# Designing a nanobody against arsenate reductase ArsC

The target is arsenate reductase ArsC from Methanomicrobium.

Target sequence: MPEKKKILFVCNHNAGRSKMAAAILNARYGDRYEGFSAGVNPAASVNETPIAVLKVIGIDISDEKTRNVRDYKDEYFDVAVITCSCSDDVKKSINAKFVIDQRFADPYLFSGPKEEVTAGFRKVRDAISDWVDGQFGIMKF

Starting nanobody, numbered sequentially along its chain: QVQLQESGGGLVQPGGSLRLSCAASGTTSPIFVMGWYRQAPGKERELVASINIFGDADYAESVEGRFTISRDNVKNTLYLQMNSLKPEDTAMYYCRDEATKSWGQGTQVTVSS

Computed backbone of the complex, before any changes:
């Protein structure tokens, strides 16, 4: 049996975009892919909002920890998906066969009432979910 | 902005072959999933074939065994080798970047007896 393709999702803080992307990939397409995530400047922890918006769609990341891209310096990936505005130096530091740019809005830039912040996270979650399904869900081995 | 340019269409007899190309520009990163679509007059645009960055391909039943999709990840170029062409393959052929939903302007394939 062929080994699963290893997909690294990278954002700045590894507490939003990249964490959600890897979790959705693993939950829906884990038979063919293994999703990893990391941040350039990781946050101290994954806070309650991304946990809550993923739980609504049946995905639990409450025990997930943030990771630095440097934690994967000895790992090889088939694809790295860069979801942030990362420098070329960061992209070149990732040990991946292919590096793809796919930007999503930074959900931590939403401000205001808690309901509006949560709605912003849902929009980013849904954009990521649609992208993950469109890229990994249609193609079969 | 990803820009797509199709080429390689033309007039061909039934049973003949054509090779379509789609050059992608406006990006330095490879495109994860690309597809070929076609639209005959009065018909809806339909997916013909798709390919991911790993080279895995899917085909519409109507073209399987006759068409081969391929890609060059260095040139960011998508290809469609069309063999055993039939009159019902006559259409405008478009490539598409499935991430950005960007379309090319199309290349005409006409198969006439």
């Amino acid at each position: 049996m062929p080994e699963k393709k290893k997909i690294l999702f990278v954002c700045n803080h590894n507490a939003g975009r990249s964490k959600m992307a890897a979790a959705i990939l693993n939950a829906r397409y884990g038979d063919r892919y293994e999703g990893f995530s990391a941040g350039v400047n990781p946050a101290a922890s994954v806070n309650e909002t991304p946990i809550a918006v993923l739980k609504v769609i049946g995905i639990d990341i409450s025990d997930e920890k943030t990771r630095n891209v440097r934690d994967y310096k000895d790992e090889y990936f088939d694809v790295a998906v860069i979801t942030c505005s990362c420098s070329d130096d960061v992209k070149k530091s990732i040990n991946a066969k292919f590096v793809i740019d796919q930007r999503f809005a930074d959900p931590y830039l939403f401000s205001g009432p808690k309901e509006e912040v949560t709605a912003g996270f849902r929009k980013v979650r849904d954009a990521i979910s649609d992208w993950v399904d469109g890229q990994f869900g249609i193609m079969k081995f | 902005q990803v820009q797509l340019q199709e080429s390689g269409g033309g007039l061909v007899q039934p049973g003949g072959s054509l090779r379509l190309s789609c050059a992608a520009s406006g990006t330095t990163s490879p495109i994860f999933v690309m597809g070929w679509y076609r639209q005959a007059p009065g018909k809806e645009r339909e997916l013909v074939a798709s390919i991911n960055i790993f080279g895995d391909a899917d085909y519409a039943e109507s073209v399987e065994g006759r068409f081969t999709i391929s890609r060059d990840n260095v040139k960011n170029t998508l290809y469609l080798q069309m063999n055993s062409l039939k009159p019902e393959d006559t259409a405008m052929y478009y490539c598409r970047d499935e991430a950005t939903k960007s379309w090319g302007q199309g290349t005409q394939v006409t198969v006439s007896s």

All structures and outcomes here are computed rather than measured, so read every binding effect as a prediction.

## 1. N52E+E98R

Is the N52E+E98R variant predicted to bind more strongly than the starting template? No, it appears to bind more weakly.

The binder's Asn52, in CDR2, rests against target Met139, while its Glu98, in CDR3, only grazes target Gln135. With a charge added at one site and reversed at the other, the model finds no reliable placement, leaving the cause unclear.

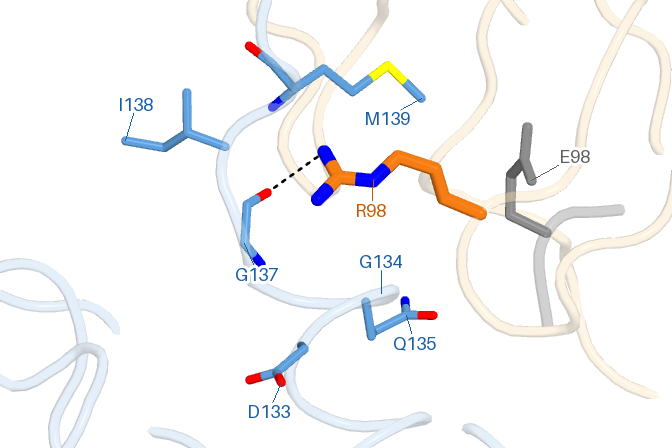
E98R near target Gln135, Ile138 and Met139, with the old side chain gray, the new one orange and target residues blue. The close-ups each come from a single predicted structure, whose polar contacts are dashed; the discussion ignores those that don't recur across predictions.

## 2. S29I+F32E

Is S29I+F32E likely to help or hurt the interaction? It is predicted to hurt it badly.

In CDR1, Ser29 touches target Ile100 and hydrogen-bonds to the backbone of target Asp101. Binder Phe32 lies against the target's Val79, Ile100, Gln135 and Phe136. The variant has no dependable binding geometry. Losing a hydroxyl and placing a carboxylate on a largely nonpolar patch could each be costly.

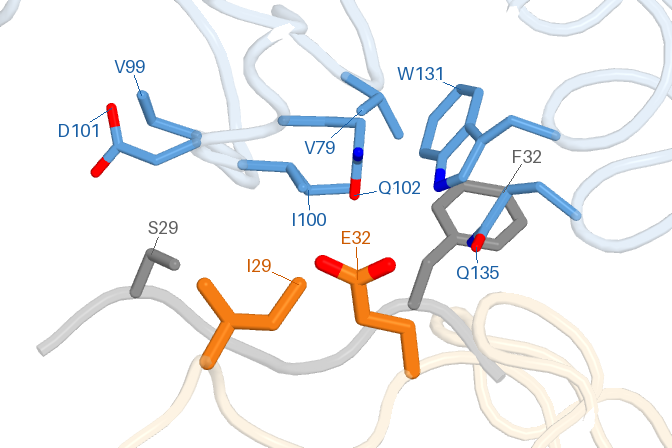
S29I and F32E beside target Val79, Ile100, Asp101 and Gln135.

## 3. F54M+A57F

Would F54M+A57F bind any differently from the template? Yes, far more weakly, by prediction.

Phe54 in CDR2 contacts target Lys5, Asp78 and Val79, whereas binder Ala57 only brushes target Met139. The modelled complex becomes uncertain. Flexible methionine may replace the flat ring poorly, or position 57 may lack room for phenylalanine.

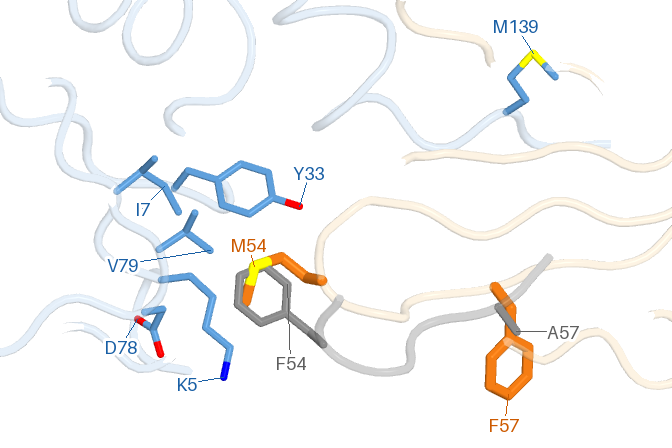
F54M and A57F with target Lys5, Asp78, Val79 and Met139.

## 4. S29G+A99V

Which word fits the predicted binding of S29G+A99V, stronger or weaker? Weaker.

Glycine at binder position 29 makes no lasting contact, giving up both target Ile100 and the hydrogen bond to Asp101. In CDR3, Val99 merely skims target Gln135, much as alanine does. The lost CDR1 contacts are the likelier explanation.

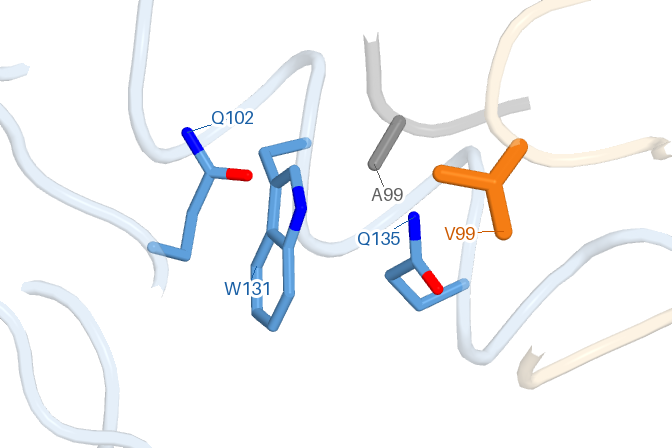
A99V near target Gln102, Trp131 and Gln135.

## 5. F32V+A57L

Is F32V+A57L a stronger binder than the template, or a weaker one? A much weaker one, the model suggests.

Valine keeps binder position 32 nonpolar but may be too short to cover the patch around target Ile100 and Phe136. Leucine adds bulk at position 57, near target Met139. No trustworthy arrangement emerges, and either substitution could be responsible.

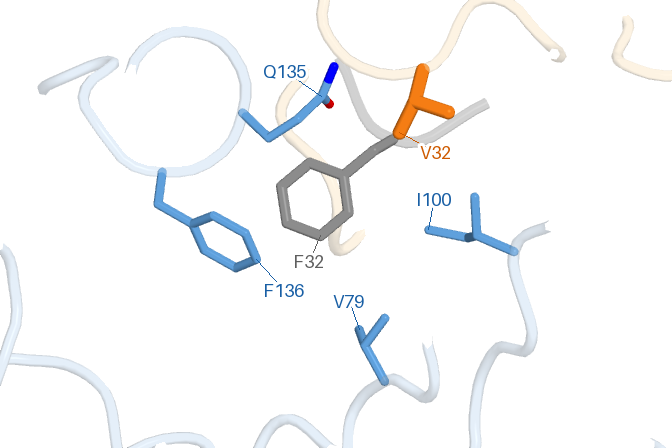
F32V facing target Val79, Ile100, Gln135 and Phe136.

## 6. S29N+D58I+D97V

Is S29N+D58I+D97V predicted to bind more strongly? Yes, it appears to, and it becomes the template.

Binder Asp58 in CDR2 hardly reaches the target's C-terminal loop, but Ile58 nestles against its Ile138, Met139 and Phe141. These greasy side chains plausibly prefer isoleucine to a charge. Binder Asn29 keeps the hydrogen bond to target Asp101 and also rests against that residue, while Pro30 picks up target Val99. CDR3 position 97 has no persistent contact before or after. The gain belongs to the three substitutions together.

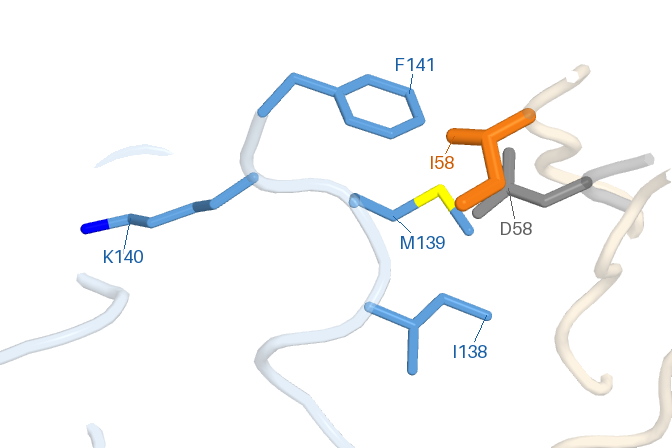
D58I beside target Ile138, Met139, Lys140 and Phe141.

## 7. P30Q+F54W

Should P30Q+F54W help or hurt the interaction? It is expected to hurt it severely.

In CDR1, Pro30 sits on the target strand at Val99 and Ile100, and in CDR2, Phe54 meets target Lys5, Tyr33, Asp78 and Val79. The model cannot settle the variant on the target. Glutamine may loosen CDR1, and tryptophan may be too large for its site.

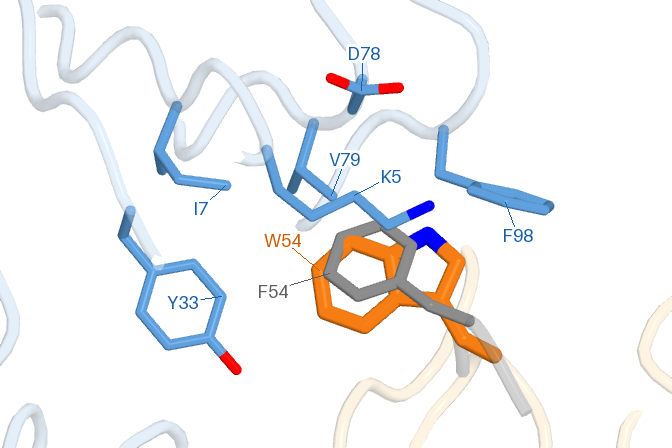
F54W among target Lys5, Tyr33, Asp78 and Val79.

## 8. F32H+D56L+I58G

Would F32H+D56L+I58G change how the template binds? Yes, predicted binding is far weaker.

Histidine brings polarity to the binder's contact with target Ile100 and Phe136. In CDR2, leucine replaces Asp56 beside target Met139, and glycine removes the side chain that meets target Ile138, Met139 and Phe141. The placement becomes unreliable, perhaps because two hydrophobic contacts are disturbed at once.

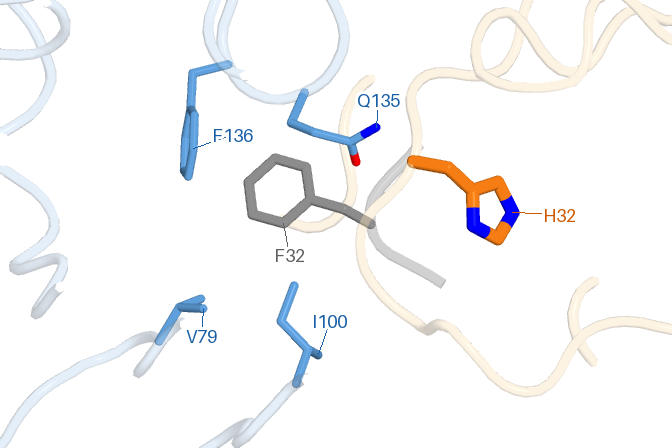
F32H near target Val79, Ile100, Gln135 and Phe136.

## 9. S50F+D56S+I58V

Is S50F+D56S+I58V predicted to be stronger or weaker? Neither; it is about equal, and the template stays.

In CDR2, Phe50 leans on target Ile138, which serine scarcely reaches. Binder Val58 gives up Ile138 but keeps Met139 and Phe141, and Ser56 retains Met139. Elsewhere, binder Phe32 gains target Val79 and Phe54 loses target Tyr33. These exchanges may simply cancel.

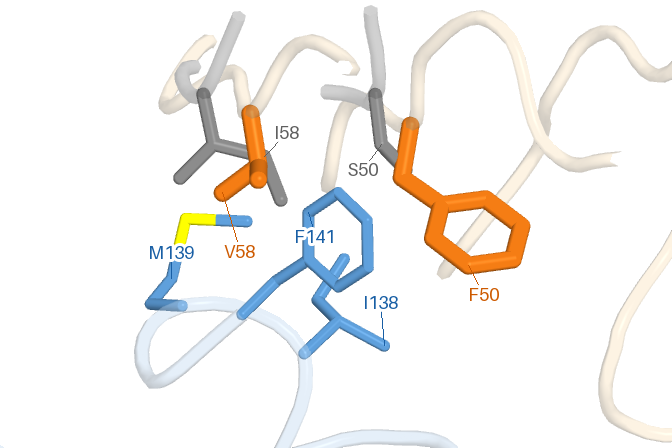
S50F and I58V alongside target Ile138, Met139 and Phe141.

## 10. F32I+A99G

Which better describes F32I+A99G, a stronger binder or a weaker one? A stronger one in the model, so it becomes the template.

Binder Ile32 keeps target Ile100, Gln135 and Phe136 and adds Trp131. Gly99, like alanine, only brushes target Gln135. Its neighbor Glu98 now touches target Gly134 and forms a backbone hydrogen bond with Gln135, while binder Asp56 gains a salt bridge to target Arg32. A branched side chain and a more flexible CDR3 may seat the binder better, though their effects cannot be separated.

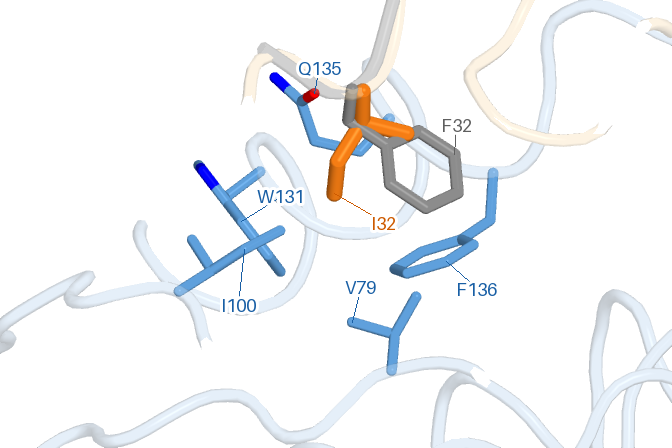
F32I among target Ile100, Trp131, Gln135 and Phe136.

## 11. P30M+S50R+N52S

Is P30M+S50R+N52S predicted to bind more strongly? No, it appears to bind far more weakly.

Binder Pro30 spans target Phe98, Val99 and Ile100, but methionine keeps only Phe98. Binder Arg50 extends serine's contact with target Ile138 to Met139 and hydrogen-bonds to the Ile138 backbone, and Ser52 also touches Met139. However, binder Asp56 loses its salt bridge and its Met139 contact. The losses, especially along the strand, probably outweigh the gains.

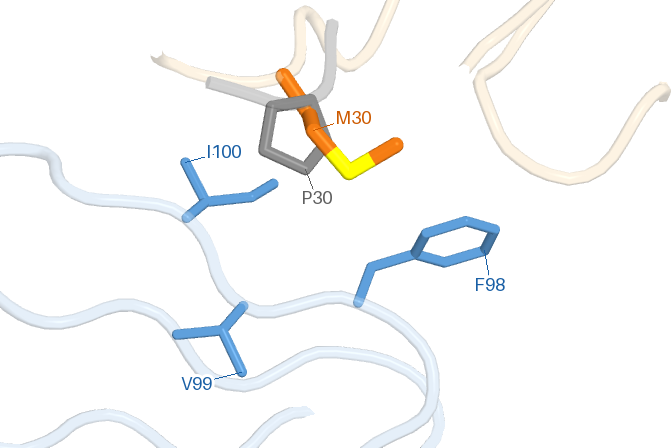
P30M beside target Phe98, Val99 and Ile100.

## 12. N29R+D56E

Is N29R+D56E likely to help or hurt the interaction? The prediction is that it hurts greatly.

Binder Arg29 keeps target Ile100 but loses the hydrogen bond to Asp101 and brings its positive charge close to target Lys91. Binder Glu56, though still acidic, loses target Arg32 and Met139 and only skims Tyr33. Binder Pro30 also slips off target Val99. Both longer side chains seem to miss their predecessors' partners.

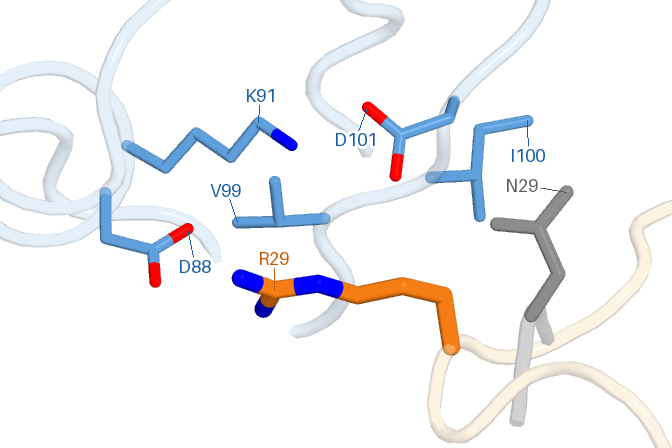
N29R near target Lys91, Ile100 and Asp101.

## 13. S50R+A57T

Would S50R+A57T bind any differently from the template? Yes, more strongly, by prediction, and it is carried forward.

Binder Arg50 again lies along target Ile138 and Met139 and hydrogen-bonds to the Ile138 backbone, while Thr57 stays as peripheral as alanine. Binder Ile58 gains target Lys140 and Glu98 gains Ile138, although contacts with target Asp78 and Gly134 lapse, as does Asp56's with Met139. Arginine's long stem and hydrogen-bonding tip plausibly suit this loop, which points to P30M or N52S as the problem in variant 11.

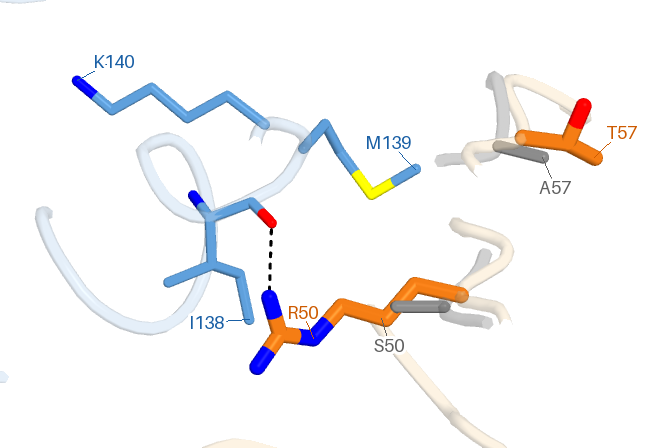
S50R and A57T by target Ile138, Met139 and Lys140.

## 14. I32F+R50S+G99A

Is the predicted binding of I32F+R50S+G99A stronger or weaker? Much weaker.

All three substitutions restore starting residues. Binder Phe32 trades target Trp131 for Val79 and Phe136, Ser50 gives up the hydrogen bond to target Ile138, and Ala99 remains marginal. Binder Glu98 loses its bond to target Gln135, and framework Leu47 and Asn73 lose target Phe141 and Phe98, respectively. This supports Ile32, Arg50 and Gly99 as a set.

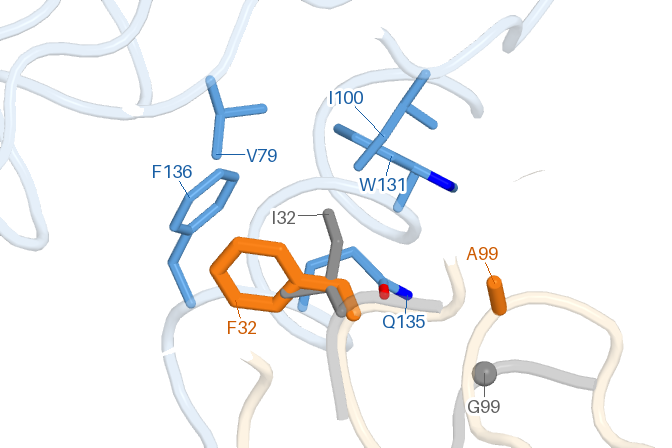
I32F and G99A near target Val79, Ile100, Trp131 and Gln135.

## 15. R50K+Y59H

Is R50K+Y59H a stronger binder than the template, or a weaker one? A far weaker one, according to the model.

Binder Lys50 keeps the charge and still touches target Ile138, but loses Met139 and the backbone hydrogen bond. Binder Glu98 also loses Ile138. In CDR2, His59 only grazes target Phe141, as tyrosine does. Arginine's reach and guanidinium group thus seem to matter more than charge alone, though Y59H may contribute.

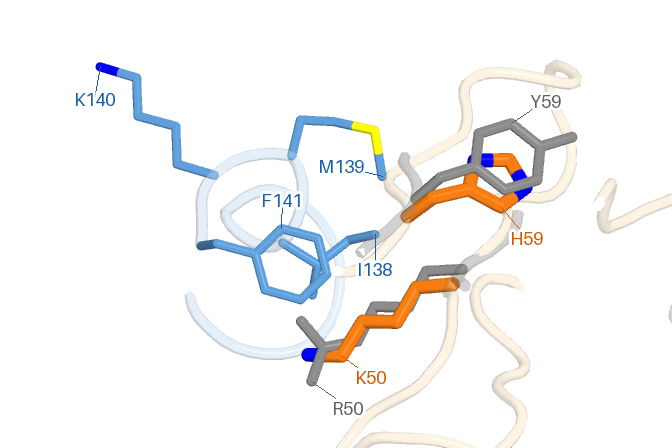
R50K and Y59H beside target Ile138, Met139 and Phe141.

## What this target wants from a binder

The best design is variant 13, carrying S29N+F32I+S50R+A57T+D58I+D97V+A99G. It is predicted to bind far better than the start, with a confidently modelled interface.

Its sequence: QVQLQESGGGLVQPGGSLRLSCAASGTTNPIIVMGWYRQAPGKERELVARINIFGDTIYAESVEGRFTISRDNVKNTLYLQMNSLKPEDTAMYYCRVEGTKSWGQGTQVTVSS

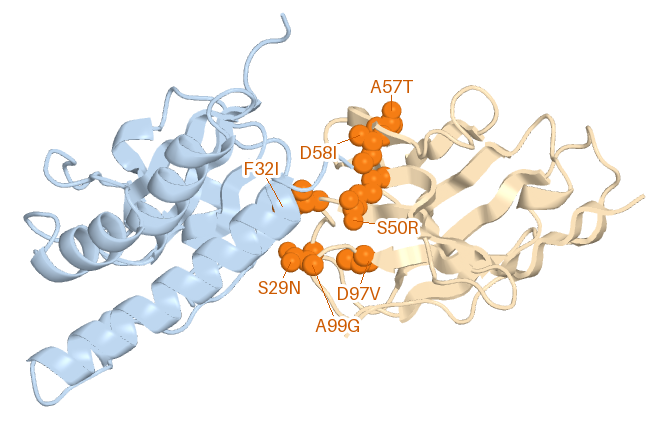
The final complex, with the target pale blue, the binder pale orange and side chains that differ from the start as orange spheres.

Along the target strand from Phe98 to Asp101, the predictions favor a short polar residue at binder position 29 that can hydrogen-bond to the backbone, followed by Pro30. Binder Ile53 and Asn73 cover target Phe98. Binder position 32 favors isoleucine, bridging target Ile100 and the helix at Trp131 and Gln135, and Phe54 is best kept against target Lys5, Tyr33 and Val79.

On the target's C-terminal loop, the predictions favor binder Arg50 for the Ile138 backbone and a branched hydrophobic residue at position 58 for Met139 and Phe141. In CDR3, Gly99 accompanies a backbone hydrogen bond from Glu98 to target Gln135.

The predictions argue against glycine, isoleucine or arginine at binder position 29, replacing Pro30 or Phe54, polar or undersized residues at 32, bulk at 57, and lysine at 50. Each substitution is tested in company, so these preferences remain inferences.